# Fitting a minibinder to leucyl/phenylalanyl-tRNA--protein transferase

A surface that mixes greasy side chains with charged groups and exposed backbone poses a chemical problem: a binder must displace water from the nonpolar parts without leaving polar groups short of partners. This site on bacterial leucyl/phenylalanyl-tRNA--protein transferase is such a surface, with leucines and tryptophans on its strands, and prolines and acidic residues in its loops. All structures and outcomes here are computed predictions, plausible but untested by experiment.

Target sequence: MPLTWLDPRNDDQPFPAPSHALTEPDGLLAAGGNLSPRRLLHAYRQGIFPWYSDGQPILWWSPNPRLVLFPEGINISRSLRKTLRNGPFTVTADAAFETVISACAAPRGPDEGTWITPEMRRAYCRLHRLGHAHSIETWQNGQLVGGLYGVAVGRVFYGESMFSGTSNASKVALAALAIQLRRWHFAVIDCQVRTDHLLSLGAVDIPRETFLQLLNRYCPLPGREGSWRLDDDWLIDLILTPPP

Starting minibinder, 93 residues: MLLKIKRVGNKYYLKLIDGDDVKEATYPADLPPSDDPFEKAKIMVVGGTAAHMKFGPKVMDAAVTFDYMGEIQTFESLDDFFKYVEDELFKHR

The predicted pose of the binder on its target:
């Protein structure tokens, strides 16, 4: 029967195949389980991610199509290029993971809830301490003004969320991520769910089956373990790659 | 605020009443109908999730009616609805 119930006490219970996911709501595959590092990493390797609000059971998804950003395919507009070269921002990796995920979890307006529960925040901070979750920080005048976080498995990065406290700050973080991941030979950035923002930055829909083939090939390869640091000269690739 | 969830055939009919503001939506129902309490709890998970997707997170505080094959269940909130559903799934696993 569709919509498998996962035992919260059994980290080793297999997920159903992503092909068993509902089409409406698109990609709903399973409910229950837990957010242990073992459960989460097992899910990511199979193209499955948790996405739910406080008060709901844990819901597990594998949508079709899947939104992805290939690092070489990022669209860095002329204005973003100018901001990267001449703007007031500095960019780091893994300098303030907890601050980044907390900023991503903050409500964006008076009637908006949050999609990142306290349980999810704790789970992803635990993945970060274990070296599996990473953040990119955009700084202005010593203050965190934007960023993103996600999970890395081998040469695949799963982008979880981003925030922008100042215009373009999240785009700066995503550009730095894409440039560095290209240098490290990452195959794909998983964006999970379609947004117009990510489409404008060069994200594309691919069939879920194609995405799973990428995971099968690239998740087993050695990645970048431990704490991340951007190369000192990551911006030089921007100079050597003229705008489209 | 009152959320009505009704499953008829292959569709959910969703209605949110918030004072004078009334919103309606439909949503596909891909799970097969069942009289089994475990399978009915899955049908309820999908219905509650569809309402959350259509009306946003404010709906979690709404009183709920769930109409399935003419049998109506009521809950003081959508949060309580999901707690009931989790308990039913736990009992039958």
């Amino acid at each position: 029967m569709p919509l498998t119930w996962l035992d919260p006490r059994n980290d080793d219970q297999p997920f159903p195949a992503p092909s068993h996911a509902l089409t409406e709501p698109d990609g709903l595959l399973a409910a229950g389980g837990n957010l242990s590092p073992r459960r989460l990493l097992h899910a990511y390797r199979q193209g499955i991610f948790p996405w739910y609000s406080d008060g709901q059971p844990i819901l597990w998804w594998s949508p079709n199509p899947r939104l992805v950003l290939f690092p070489e395919g990022i669209n860095i507009s002329r204005s973003l290029r100018k901001t990267l070269r001449n703007g007031p921002f500095t960019v780091t990796a893994d300098a303030a993971f907890e601050t980044v995920i907390s900023a991503c979890a903050a409500p964006r307006g008076p009637d908006e809830g949050t999609w990142i529960t306290p349980e999810m925040r704790r789970a992803y901070c635990r993945l970060h301490r274990l070296g599996h979750a990473h953040s990119i920080e955009t700084w202005q005048n010593g203050q965190l003004v934007g960023g993103l976080y996600g999970v890395a498995v081998g040469r695949v990065f799963y982008g979880e969320s981003m925030f922008s406290g100042t215009s373009n700050a999240s785009k700066v973080a995503l550009a730095a991520l894409a440039i560095q991941l290209r240098r490290w030979h990452f195959a794909v950035i998983d964006c999970q769910v379609r947004t117009d923002h990510l489409l404008s930055l060069g994200a594309v829909d691919i069939p879920r089956e194609t995405f799973l083939q990428l995971l099968n090939r690239y998740c087993p390869l050695p990645g970048r373990e431990g704490s991340w640091r951007l190369d000192d000269d990551w911006l030089i690739d921007l100079i050597l790659t003229p705008p489209p | 605020m009152l959320l009505k969830i009704k499953r008829v055939g292959n569709k959910y009919y969703l209605k949110l009443i918030d004072g004078d503001d009334v919103k309606e939506a439909t949503y596909p129902a891909d799970l097969p109908p069942s009289d089994d309490p475990f399978e009915k709890a899955k049908i309820m998970v999908v219905g509650g999730t569809a309402a959350h997707m259509k009306f946003g997170p404010k709906v979690m505080d709404a009183a709920v009616t769930f109409d399935y094959m003419g049998e109506i269940q009521t809950f003081e909130s959508l949060d309580d609805f999901f707690k009931y559903v989790e308990d039913e799934l736990f009992k039958h696993r």

Each variant makes one or more substitutions in the binder and is compared with its parent, the best design up to that point.

## Helix 1 and the helix 3 flank

V45Y, in helix 1, scores far below the parent. The valine rests against target L3, whereas the tyrosine variant cannot be placed reliably on the target. A large, rigid ring probably needs more room than this spot offers.

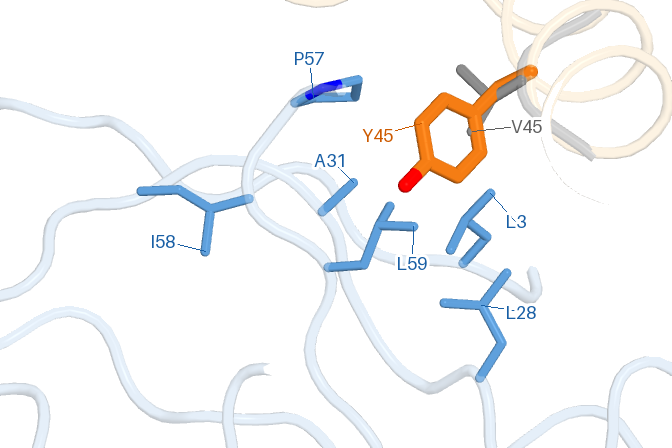
V45Y is overlaid on the parent's pose near target L3, P57 and L59, with the old side chain gray, the new one orange and target residues blue. These views use one predicted model apiece and draw its polar contacts as dashes; the text counts only contacts that most of the models share.

With V46R, one position along, the modelled interface deteriorates sharply. Binder V46 only grazes target L3, L22 and P25, yet arginine leaves the complex without a dependable arrangement. A long, charged side chain is likely hard to accommodate among these nonpolar neighbours.

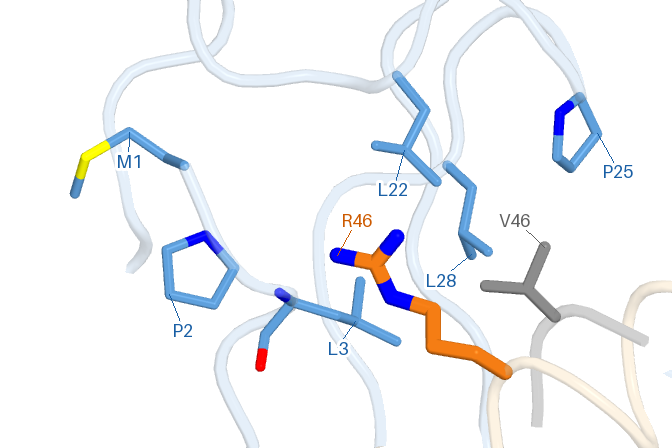
V46R is shown beside target L3, L22 and P25.

Combining H52Y in helix 1 with E86R in helix 3 gives a variant predicted to bind much worse. In the parent, H52 hydrogen-bonds to target S53 and lies against target Q56 and W115, while binder E86 meets target P57. The variant has no trustworthy pose, and the damage cannot be assigned to either substitution alone.

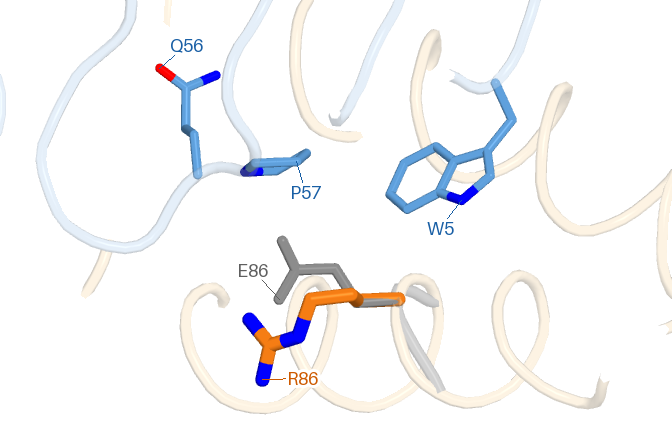
E86R is overlaid on the parent's pose near target W5, Q56 and P57.

T49H, in helix 1, underperforms badly in silico. The threonine makes only glancing contact with target Q56 and L59, and with histidine no convincing complex forms. The ring may be too bulky: light contact need not mean spare room.

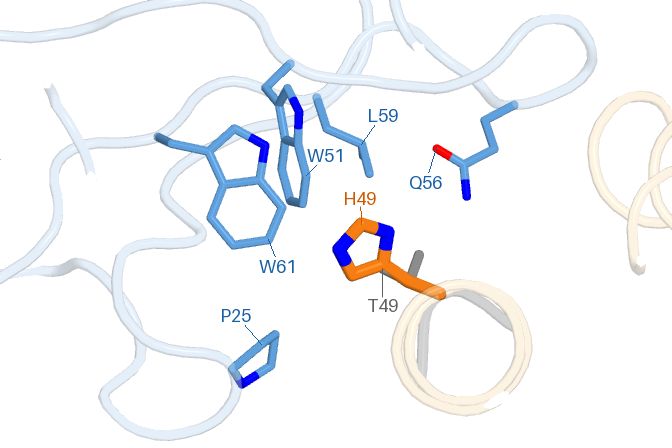
T49H appears among target W51, Q56, L59 and W61.

At the binder's C terminus, R93K scores level with the parent. Arginine leans on target W5 and forms a salt bridge with target D7, while lysine finds no consistent partner. Elsewhere, binder F38 gains contact with target W5 and binder F90 with target R9, which may offset the loss. The starting design remains the parent.

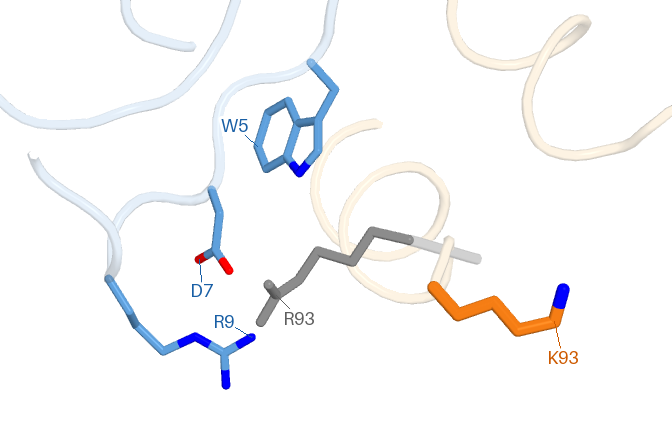
R93K is shown with target W5, D7 and R9.

## The loop after strand 3 and the polar contacts

D30E, in the loop after strand 3, improves the modelled interface greatly. Aspartate hydrogen-bonds to target T23. Glutamate keeps that bond, adds bonds to the backbone of target T23 and E24, and nestles against target L22 and T23. Since the charge is unchanged, the extra methylene probably supplies the reach that the carboxylate needs to accept bonds from backbone amides.

Other contacts shift too: binder F38, V46 and T49 now meet target W5, L22 and L28 respectively, while binder Y27 leaves target P25. D30E is carried forward.

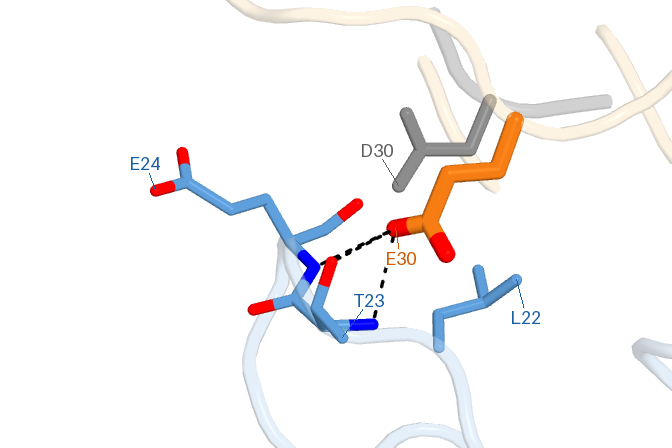
D30E is shown alongside target L22, T23 and E24.

E86K, a charge reversal in helix 3, scores far below the new parent. Lysine retains glutamate's contact with target P57, adds target Q56 and even hydrogen-bonds to the backbone of target G55. However, binder H52 loses its packing against target S53, as does binder M60 against target Q56. The positive side chain may disturb the surrounding fit by more than its new bond repays.

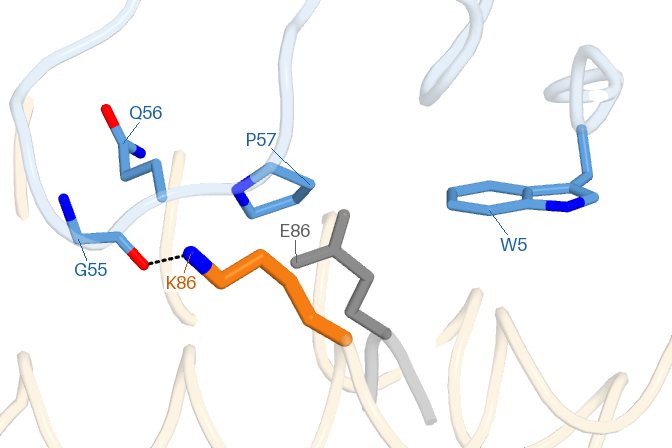
E86K appears with target G55, Q56 and P57.

The helix 1 variant H52F is predicted to bind much worse. Phenylalanine touches target S53, Q56 and W115 as histidine does, but cannot hydrogen-bond to the serine. Binder K42 meanwhile gains a bond to the backbone of target L3. The lost serine bond may matter in this particular parent, though the contacts do not establish the cause.

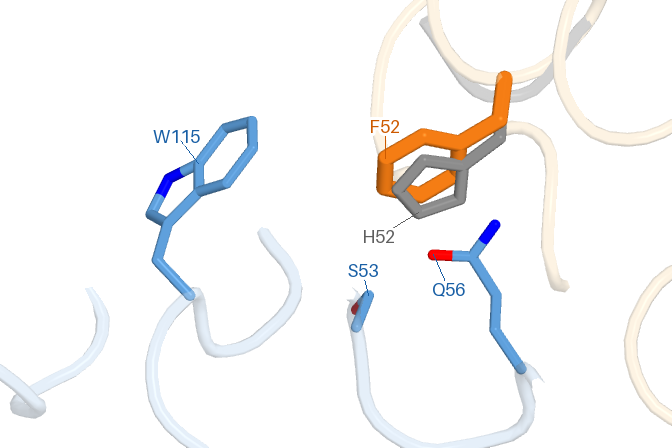
H52F is shown with target S53, Q56 and W115.

Next door, M53Q leaves the modelled interface about as good as before. Methionine contacts target W51 and W61, and the similarly sized but polar glutamine keeps only the latter. Binder K42 again picks up the backbone bond to target L3, possibly compensating. The parent keeps methionine.

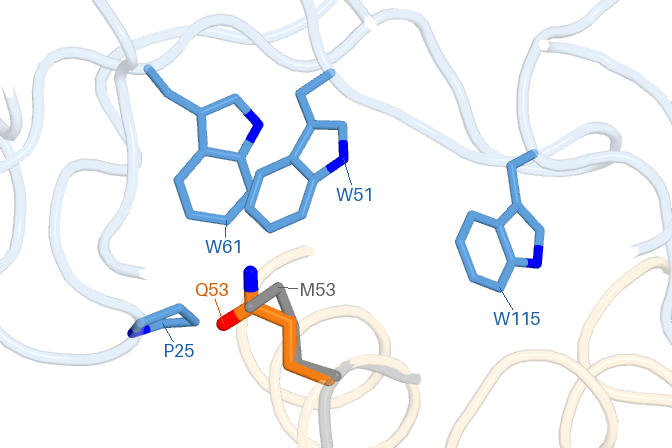
M53Q appears near target P25, W51 and W61.

Back in the loop, E30Y underperforms by a wide margin in silico. The glutamate's contacts with target L22, T23 and E24 disappear, and the binder adopts a different pose, with tyrosine against target N75 and G202. This suggests that the carboxylate helps fix where the whole binder sits.

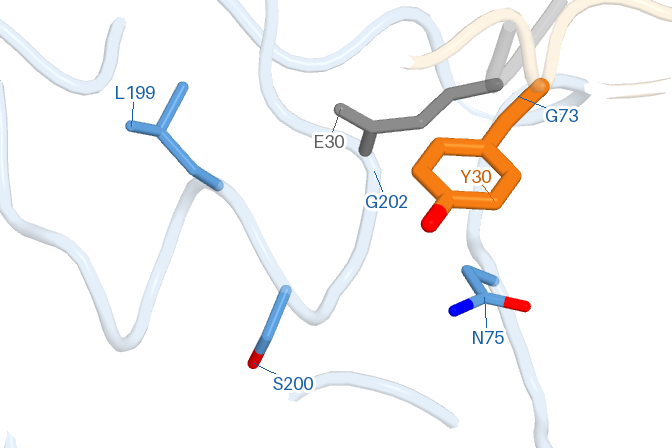
E30Y is shown near target N75 and G202, with the parent binder overlaid on the new pose.

## The nonpolar face of helix 1

V45L scores above the parent and is carried forward. Where valine touches target L3, leucine reaches target P57 and L59. Binder K42 gains the backbone bond to target L3 and binder F90 meets target W5, although binder H52 and M60 lose packing against target S53 and Q56 respectively. A slightly longer aliphatic side chain seems to fill this nonpolar space better.

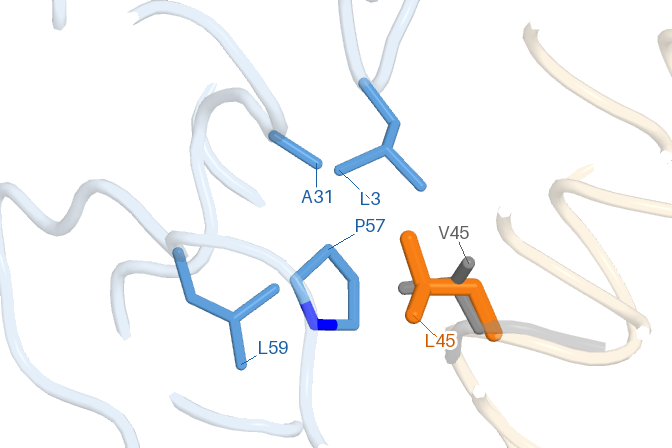
V45L is shown among target L3, A31, P57 and L59.

With L45F at the same position, the modelled interface deteriorates severely. Leucine's fit against target P57 and L59 gives way to a complex with no reliable geometry. Phenylalanine lacks tyrosine's hydroxyl yet fares as poorly, which points to the ring's size or shape as the likely problem.

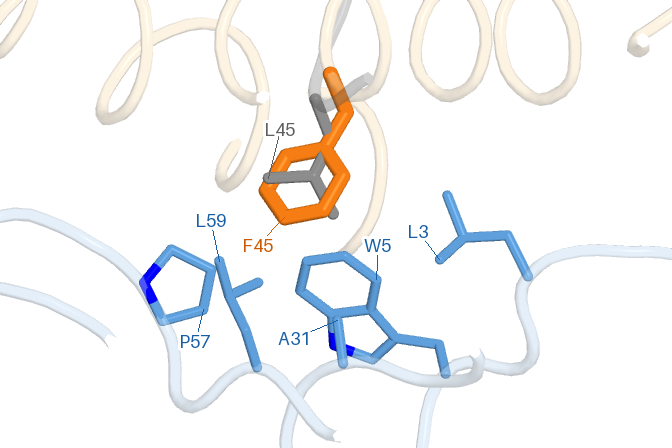
L45F appears with target L3, W5, P57 and L59.

A50L outperforms the parent in silico and is retained. Alanine scarcely reaches target P25, whereas leucine lies against both target E24 and P25. Covering the proline ring and the carbon portion of the glutamate plausibly outweighs the contacts lost elsewhere, those of binder T49 with target L28 and binder F90 with target W5.

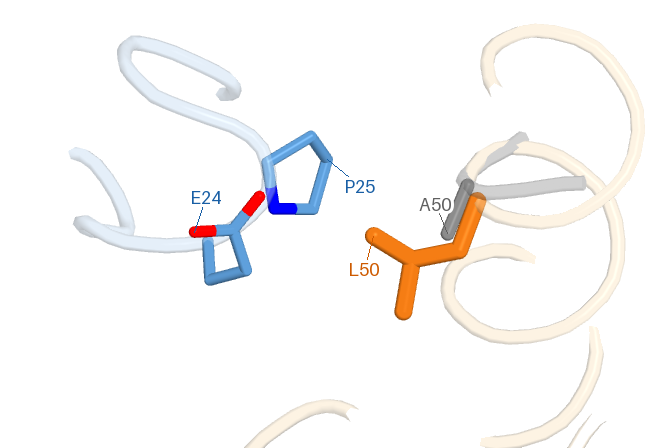
A50L is shown beside target E24 and P25.

K42F is predicted to bind about as well as the parent, which now carries E30, L45 and L50. Lysine touches target L3 and hydrogen-bonds to its backbone. Phenylalanine gives up that bond but spreads across target L3, T4 and W5, while binder F90 loses target P8. The exchange looks roughly even, and lysine stays.

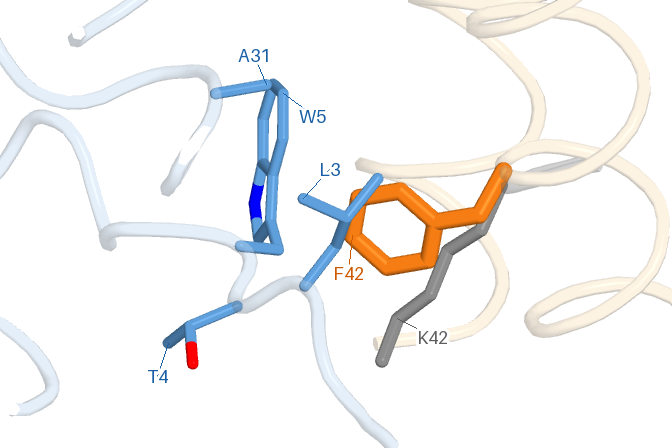
K42F appears alongside target L3, T4 and W5.

## Helix 3, the tail and position 52

E86Y, in helix 3, scores about the same as the parent and is not kept. Both side chains lie against target W5 and P57, and the backbone of binder L89 gains a hydrogen bond to target W5. Negative charge therefore seems dispensable here, so the trouble with E86K more likely comes from introducing lysine than from removing glutamate.

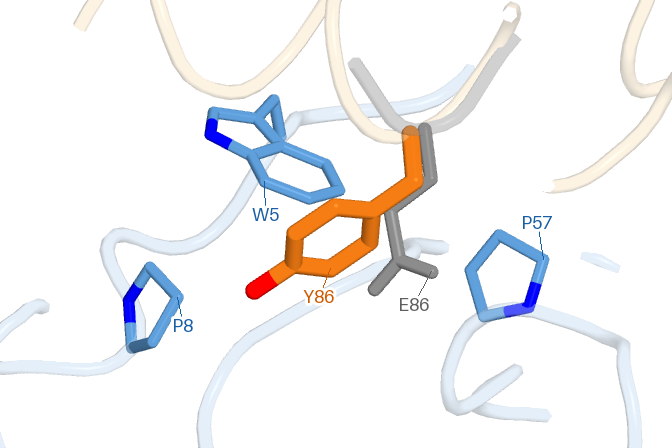
E86Y is shown with target W5, P8 and P57.

H52T makes little difference in silico. Threonine gives up histidine's bond to target S53 and touches target Q56 instead. Binder L45 and T49 gain contact with target L3 and L59 respectively, while binder F90 loses target P8. The serine bond is evidently not essential in this parent, though histidine is retained.

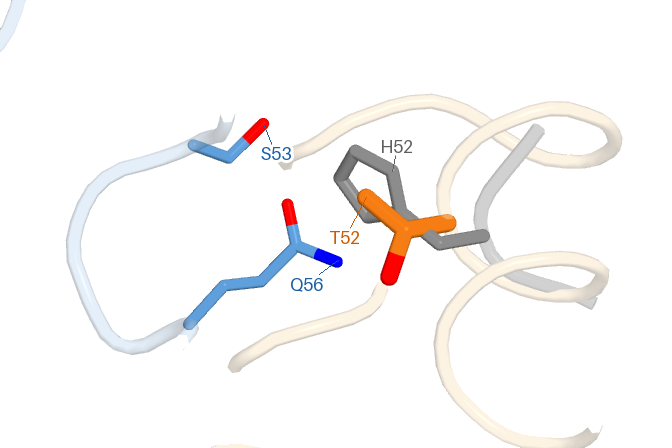
H52T appears beside target S53 and Q56.

Together, D79K in helix 3 and R93Q at the C terminus improve the modelled interface, and both are carried forward. Binder position 79 only skims target G55 before and after. At position 93, arginine rests against target W5, while glutamine adds a hydrogen bond to it and contact with target D7. The visible change is at the tail, but a charge reversal can act at a distance, so neither substitution can take the credit alone.

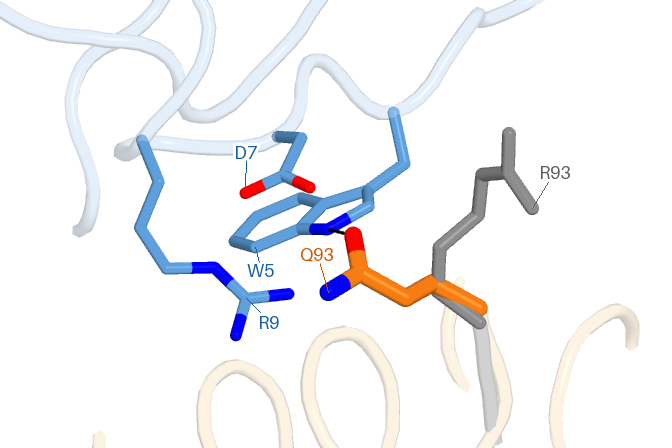
R93Q is shown with target W5, D7 and R9.

Made in this newer parent, H52F scores about level. Histidine bonds to target S53 and touches target Q56, whereas phenylalanine loses the bond but contacts target S53, Q56 and W115. Here the ring adds packing that histidine lacks, while in the earlier parent it added none, which may explain why the large penalty is gone. The substitution is not adopted.

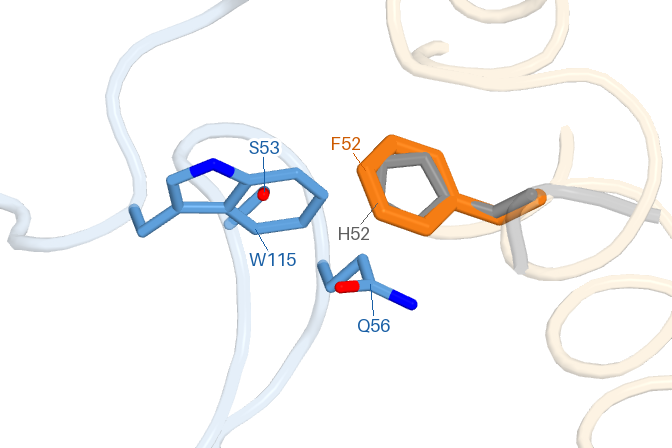
H52F appears among target S53, Q56 and W115.

## What the site asks of a binder

The best design carries D30E, V45L, A50L, D79K and R93Q. It scores far above the start, and its interface is predicted with confidence.

Final sequence: MLLKIKRVGNKYYLKLIDGDDVKEATYPAELPPSDDPFEKAKIMLVGGTLAHMKFGPKVMDAAVTFDYMGEIQTFESLKDFFKYVEDELFKHQ

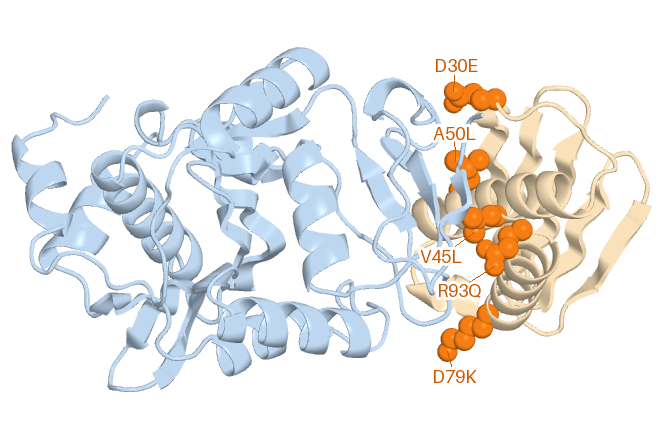
The whole final complex shows the target in pale blue and the binder in pale orange, with side chains that differ from the start as orange spheres.

The predictions favor glutamate at binder position 30, long enough to reach the backbone of target T23 and E24. Along helix 1 they favor aliphatic side chains of moderate size: leucine at 45 against target P57 and L59, leucine at 50 against target E24 and P25, and valine at 46 beside target L22. Binder T49 and M53 continue this face onto target W61.

Around that centre, binder F38, L89 and F90 gather at target W5, and binder F82 and E86 cover target P57. Glutamine at 93 offers target W5 a hydrogen bond and is favored in combination with lysine at 79. There is some latitude in the binder for phenylalanine at 42, glutamine at 53 or tyrosine at 86. Histidine is the safer choice at 52, where tolerance of phenylalanine depends on the rest of the design.

The predictions argue against aromatic rings at binder position 45, tyrosine at 30, arginine at 46, histidine at 49 and lysine at 86. Overall, they favor a little extra reach where the chemistry already matches, and caution with rigid bulk or charge in the middle of the nonpolar face.